# Designing a two-helix minibinder for the UPF0102 protein OPDIPICF_00575

The target is the UPF0102 protein OPDIPICF_00575 from a BD1-7 clade bacterium. The site considered here poses a mixed chemical problem: threonines and an asparagine lie beside isoleucine, phenylalanine and tyrosine side chains, with acidic and basic residues around them. A binder must cover the greasy parts, satisfy the polar ones and match the charges. All structures and outcomes described here are computed, not measured, and whether any of these designs really binds is unknown.

Target sequence: MLTDGIVIRLGTNTKTIGDYYEDVALDFLKEQGCQLVTRNFHSRRGEIDLIVKDDKTLVFVEVRFRRNPNYGSPLDTVTKDKQVKLTACAQYFLQTQAKYQHYECRFDAISITGDPDHLDIDWIKQAFVANS

The binder is a 66-residue minibinder, two helices joined by a loop.

Starting binder sequence: SRFRDFLRRFRKFSKRFRRAFREFLEALERGEDPDDDALEDFLDAQLIHLALFRRLRERLEREREA

On the target, T12 to Y21, D23, D27, K30 and E31 are central to the site, with R39 and F65 on strands and R67 and D115 to D117 in loops nearby. The starting design has no reliable predicted placement on this surface, so its contacts cannot be described. It is the first reference, and each candidate is compared with the best design so far.

1. The first candidate carries the mutations E32R, in the binder's loop, and D44L, on its second helix. It is more likely to bind, by the model, and becomes the reference. L44 now lies against target residues I17, F65 and P116, while R32 only grazes L10. A nonpolar leucine probably suits that greasy patch better than a charged aspartate, although the two mutations are not separated.

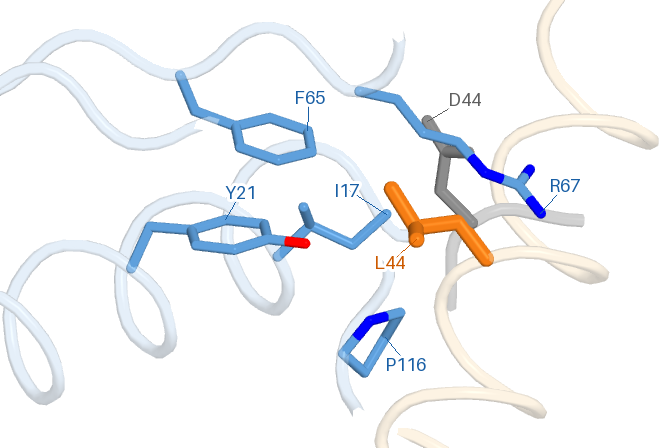
D44L, with the old side chain in gray, the new one in orange and target residues I17, Y21, F65, R67 and P116 in blue. Dashes in these pictures mark polar contacts in a single prediction; the text follows the consensus of the predictions, so the two can differ.

2. L44H changes the same second-helix position again. The candidate is predicted to bind better and replaces the reference. H44 keeps the contacts with target I17 and F65, gives up P116, and gains both contact and a hydrogen bond with Y21. The likely advantage is that histidine can cover nonpolar neighbors and also pair with a polar group.

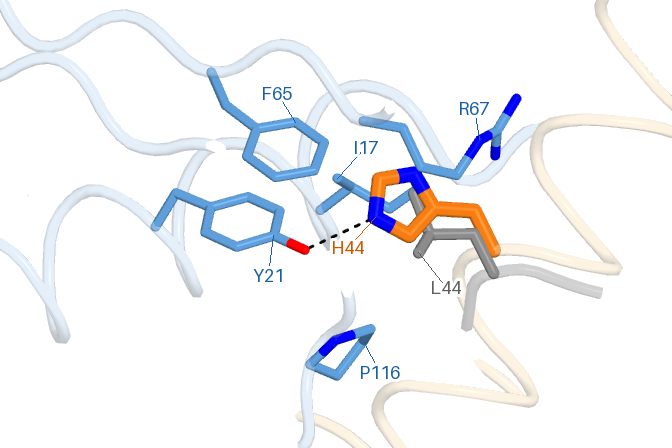
L44H beside target residues I17, Y21, F65, R67 and P116.

3. H44Y puts a larger aromatic side chain at this position. The mutation is predicted to impair binding severely, and the reference stays as it was. H44 had touched target I17, Y21 and F65 and hydrogen-bonded to Y21; with Y44 the model finds no dependable placement, so no new contacts can be read. Tyrosine's extra size may be the difficulty, but the contacts cannot confirm it.

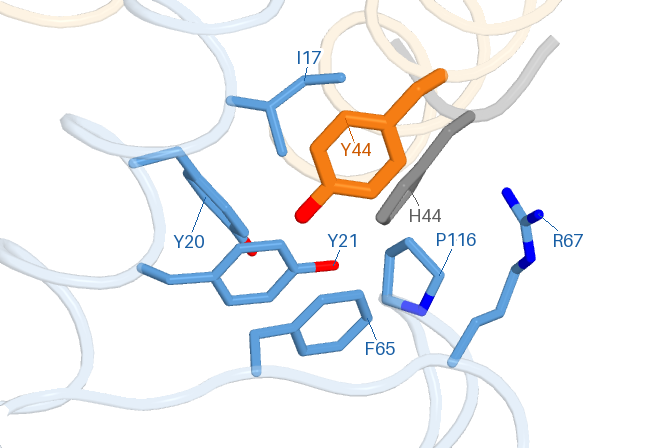
H44Y, with the variant laid onto the earlier design's pose, near target residues I17, Y20, Y21, F65, R67 and P116.

4. A27V on the first helix, R32N in the loop and E40Q on the second helix are tried together. This candidate is less likely to bind, by the model, and is not carried forward. V27 and N32 both gain contact with target I8, and binder F24 and A38 reach L10. Against this, E40 loses its salt bridge with target R67 when it becomes the neutral Q40, and F42 leaves N13. The lost charge pairing may matter, but the three mutations cannot be told apart.

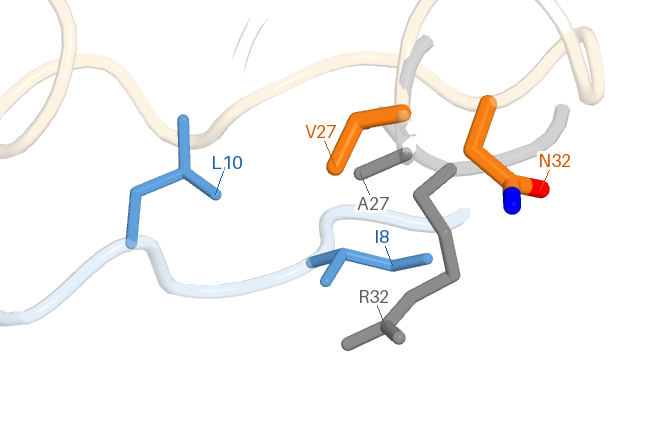
A27V and R32N near target residues I8 and L10, with the old binder laid onto the new pose.

5. F13Y on the first helix is combined with F42I and I48N on the second. The set is predicted to destabilize the complex greatly, so the reference is kept. Before the change, F13 touched target T16 and Y20, F42 touched N13, and I48 sat among I17, Y20, Y21 and P116. None of these contacts can be traced in the candidate, which lacks a credible placement. Polar N48 is a poor match for I48's largely nonpolar surroundings, a plausible contributor but not an isolated one.

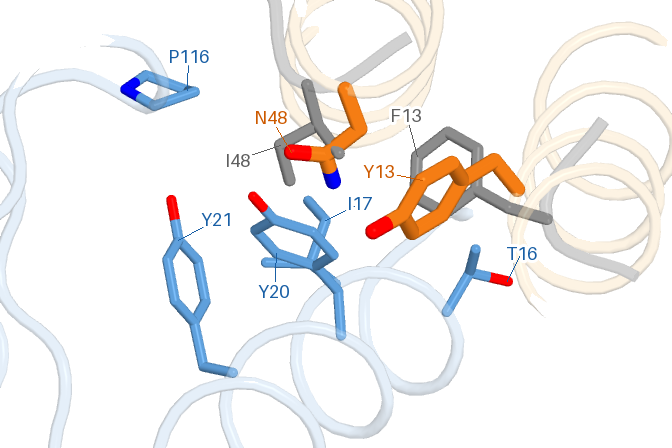
I48N and F13Y, with the variant laid onto the earlier design's pose, near target residues T16, I17, Y20, Y21 and P116.

6. R32S in the loop accompanies D41Y on the second helix. Together they are predicted to impair binding, and the reference does not change. Position 32 has no lasting target contact before or after. D41 had hydrogen-bonded to target T14 and touched I17; Y41 touches both residues and hydrogen-bonds to the backbone of N13, but the binder shifts on the surface. Y41 has no shortage of contacts, so they do not explain the decline.

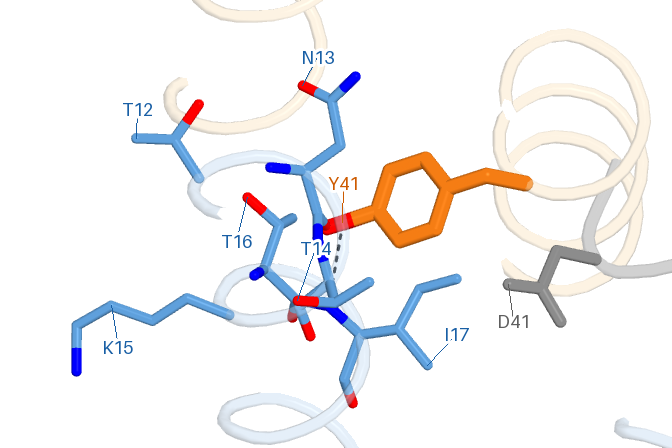
D41Y near target residues T12, N13, T14, K15, T16 and I17.

7. R30S, near the end of the first helix, is paired with I48L on the second. The candidate is far less likely to bind, by the model, and is set aside. R30 had no steady target contact, whereas I48 lay against I17, Y20, Y21 and P116. L48 is as nonpolar as isoleucine and differs mainly in shape, which may matter in a close-fitting spot. With no trustworthy placement and two mutations at once, that remains a guess.

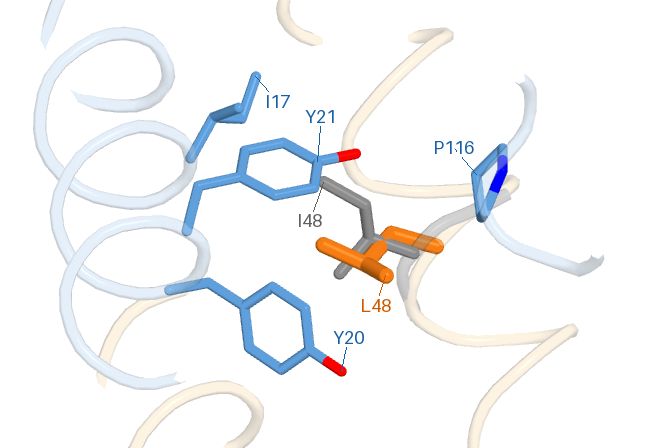
I48L near target residues I17, Y20, Y21 and P116.

8. E40Y is tested alone on the second helix. Predicted binding is essentially unchanged, and the reference is retained. Y40 replaces the salt bridge to target R67 with side-chain contact, and the binder shifts. K12 gains a salt bridge with target D23 but comes near the like-charged R39, while R16 reaches D19. Binder R9 leaves D23 and F42 leaves N13. These gains and losses may roughly cancel.

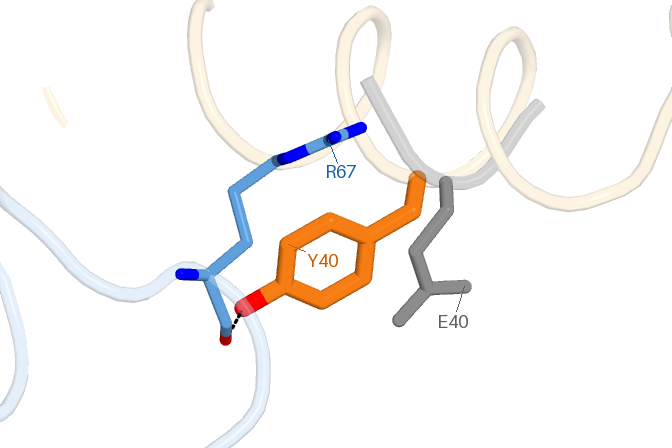
E40Y beside target residue R67.

9. A45L enlarges a small side chain on the second helix. The mutation is predicted to improve binding, and the candidate becomes the reference. A45 already touched target N13 and I17; L45 keeps both and adds T16, as the binder shifts and F42 loses N13. Leucine's greater nonpolar surface probably fills this part of the interface better.

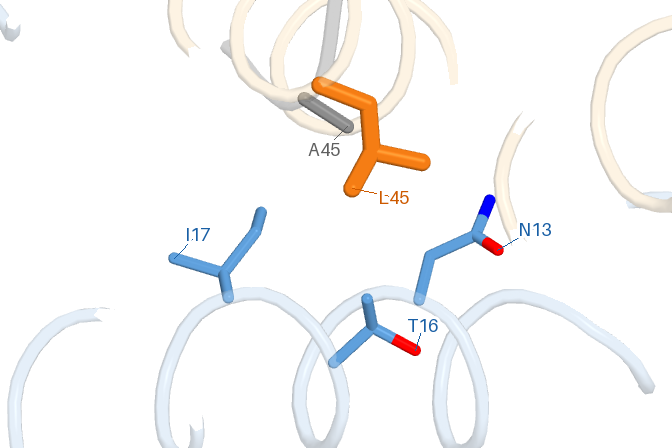
A45L near target residues N13, T16 and I17.

10. D5R on the first helix is joined by L45I on the second. The pair is predicted to stabilize the complex further, and this design is carried forward. I45 touches the same N13, T16 and I17 as L45 did. R5 only brushes target D27, yet binder R9 gains a salt bridge with D23. F13 gains D19 and Y20 but loses T16, and I48 loses I17. Replacing an acid with a base near target acids is a reasonable source of the gain, though not a proven one.

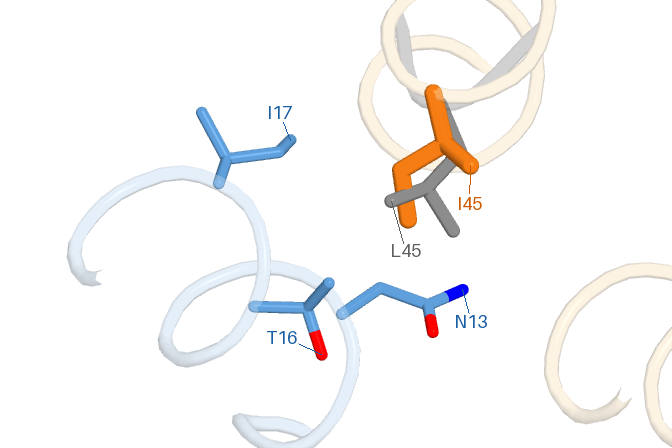
L45I near target residues N13, T16 and I17.

11. I48V and A51G trim two neighboring contact positions on the second helix. The candidate is predicted to bind far worse, leaving the reference in place. I48 had touched Y20, Y21 and P116, and A51 had touched P116 and D117. Both mutations remove nonpolar bulk, which may leave the contact underfilled. The model offers no placement firm enough to test this, nor can the two effects be divided.

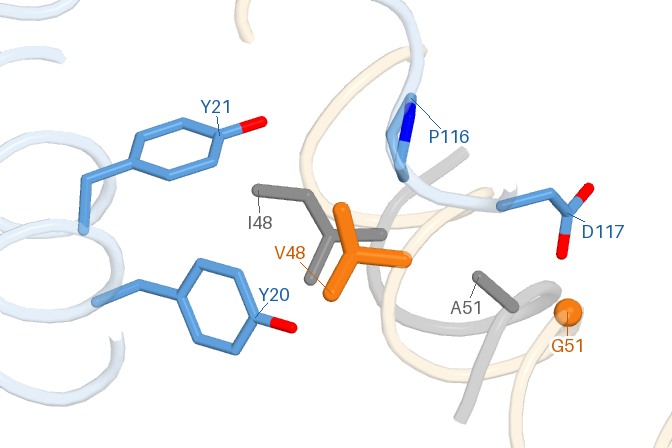
I48V and A51G, with the variant laid onto the earlier design's pose, near target residues Y20, Y21, P116 and D117.

12. R9I replaces a charged residue on the binder's first helix with a nonpolar one. It is more likely to bind, by the model, and becomes the reference. R9 had made salt bridges with target D23 and D27; I9 instead touches Y20 and D23. Elsewhere, R2 reaches E31, R5 reaches K30 and F13 regains T16, while F13 leaves D19 and D23 and R16 loses a hydrogen bond to T16. Nonpolar contact with Y20 may outweigh the lost charge pairs.

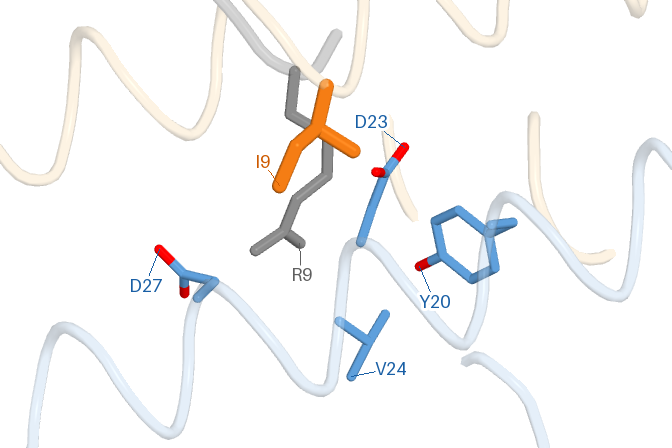
R9I near target residues Y20, D23, V24 and D27.

13. R16E on the first helix is combined with I45L and L47E on the second. The trio is predicted to improve binding, and the design is carried forward. E16 keeps contact with T16 but gives up R16's contact and salt bridge with target D19. L45 touches the same three residues as I45. L47 had merely skimmed R67 and P116; E47 forms a salt bridge with R67 and settles against P116, despite lying near the like-charged D115. R19 also gains a hydrogen bond to N13. The new charge pair at R67 is a likely help, but the mutations are not isolated.

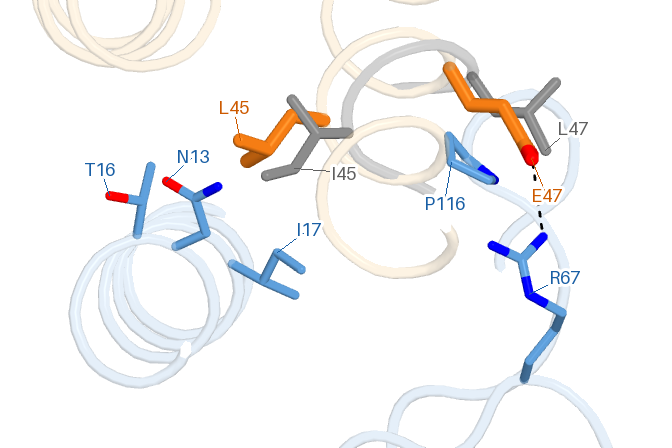
I45L and L47E near target residues N13, T16, I17, R67 and P116.

14. E16G strips the side chain from position 16 on the first helix. Alone, it is predicted to impair binding, so the reference stands. Solid contact with T16 shrinks to a light touch on T12 and T16. A20 and E23 gain T12, and D41 gains N13, but R2 loses its salt bridge with D27 and R19 its hydrogen bond to N13. E47 also moves away from D115. Glycine probably offers too little surface here.

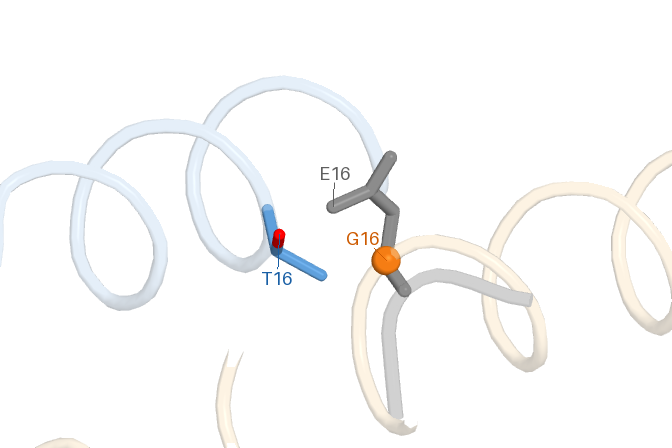
E16G beside target residue T16.

15. R2Y on the first helix, P34Y in the loop and R54N on the second helix are tried together. The candidate is predicted to bind worse and is not adopted. R2 had salt bridges with target D27 and E31; Y2 keeps only contact with E31. Y34 gains I8, but N54 loses R54's contact and salt bridge with D117. Giving up positive charge opposite these acids is a likely cost, shared in unknown proportion.

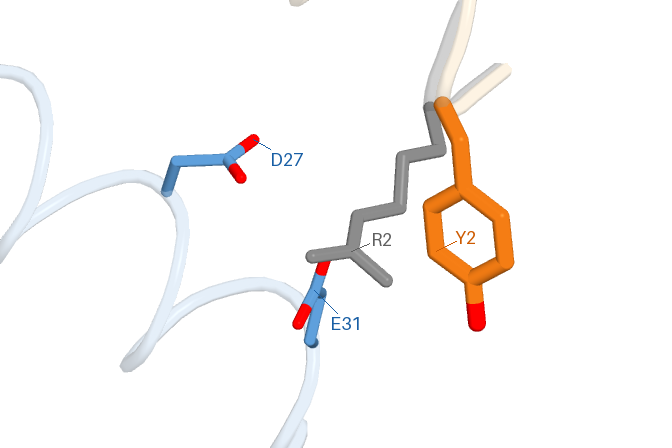
R2Y near target residues D27 and E31.

16. E23R reverses the charge at binder position 23 on the first helix. It is much less likely to bind, by the model, and the reference is unchanged. E23 had a salt bridge with the target's own R9; R23 loses it and only skims T12. R2's salt bridge with D27 and R19's hydrogen bond to N13 also disappear, and E47 moves away from D115. An arginine facing a basic neighbor is probably unfavorable.

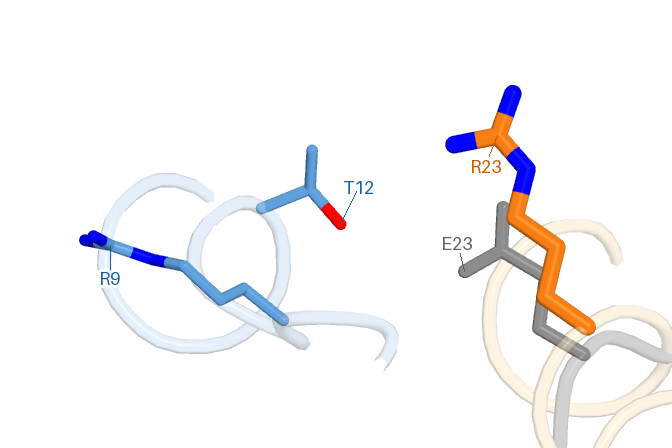
E23R near target residues R9 and T12.

17. I9Y brings a bulky aromatic to binder position 9 on the first helix. The mutation is predicted to destabilize the complex strongly, and the reference is kept. Y9 touches the same Y20 and D23 as I9. However, R2 loses its salt bridge with D27, and R5 loses its salt bridge with E31 and its contact with K30, ending up near that like charge. The larger ring may disturb its surroundings, an effect the local contacts alone do not show.

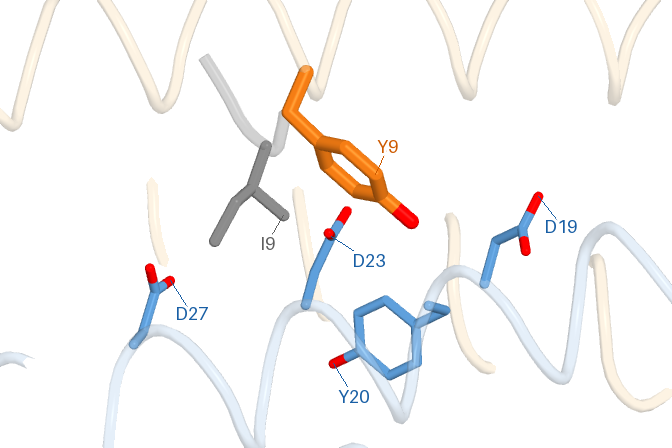
I9Y near target residues D19, Y20, D23 and D27.

18. L52F enlarges a nonpolar side chain on the second helix. The candidate is less likely to bind, by the model, and is discarded. Both L52 and F52 touch target Y20; the listed loss is distant, R2's salt bridge with D27. The contacts at position 52 therefore give no clear reason for the decline.

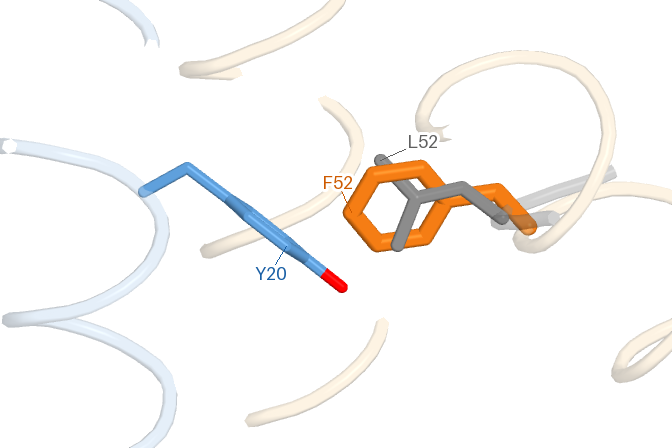
L52F beside target residue Y20.

19. R54H alters a charged contact on the second helix. Predicted binding is about the same, so the reference remains. R54 had touched D117 and formed a salt bridge with it; H54 hydrogen-bonds to D117 instead. One polar partnership probably stands in adequately for the other.

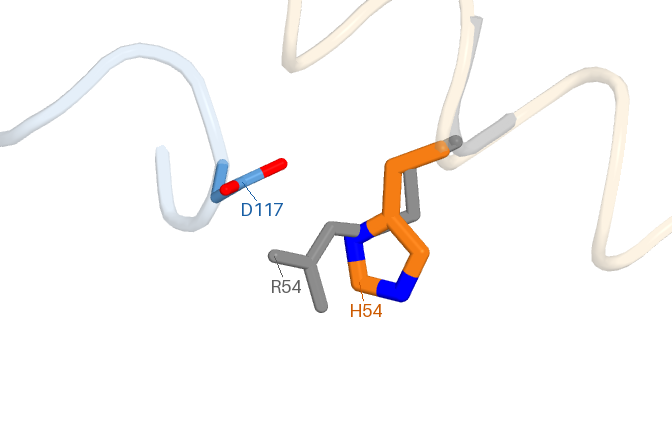
R54H beside target residue D117.

The overall best is the candidate from trial 13. It is far more likely to bind than the starting design, by the model, and its predicted interface is confident.

Sequence of the overall best design: SRFRRFLRIFRKFSKEFRRAFREFLEALERGRDPDDDALEDFLHLQEIHLALFRRLRERLEREREA

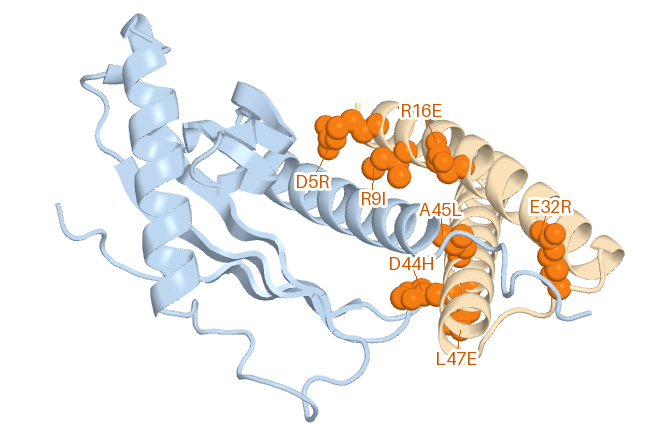
The whole complex, with the target in pale blue, the binder in pale orange and side chains that differ from the start as orange spheres.

What the target wants, as far as these predictions show, is a nonpolar core framed by matched charges. On the binder's second helix, position 44 favors histidine, which touches target I17, Y21 and F65; leucine serves less well and tyrosine badly. Position 45 favors a larger aliphatic side chain than alanine against N13, T16 and I17, with leucine and isoleucine not separated. I48, against Y20, Y21 and P116, is best left alone: every set that replaced it did far worse, though always with other mutations. L52 is preferred to phenylalanine beside Y20.

On the first helix, position 9 favors isoleucine over arginine or tyrosine at Y20 and D23. F13, touching T16 and Y20, is worth keeping, though its only replacement came in a group. Position 16 needs more than glycine near T16; glutamate is in the best design, but its advantage over arginine is untested alone.

Charge should follow the target's pattern. Arginines at positions 2 and 5 suit D27 and E31, and glutamate at 23 suits the target's R9, where arginine is strongly disfavored. Glutamate at 47 suits R67 despite nearby D115. The evidence for 2, 5 and 47 comes from combined mutations. D41, which hydrogen-bonds to T14, is also prudent to retain. Positions 40 and 54 are more forgiving: tyrosine at 40 and histidine at 54 each left predicted binding about level.

The predictions advise against oversized aromatics at 9, 44 and 52, and against basic charge beside target R9. They also show that keeping a contact is not enough: I9Y and L52F touch the same target residues as before, yet both are predicted to bind worse.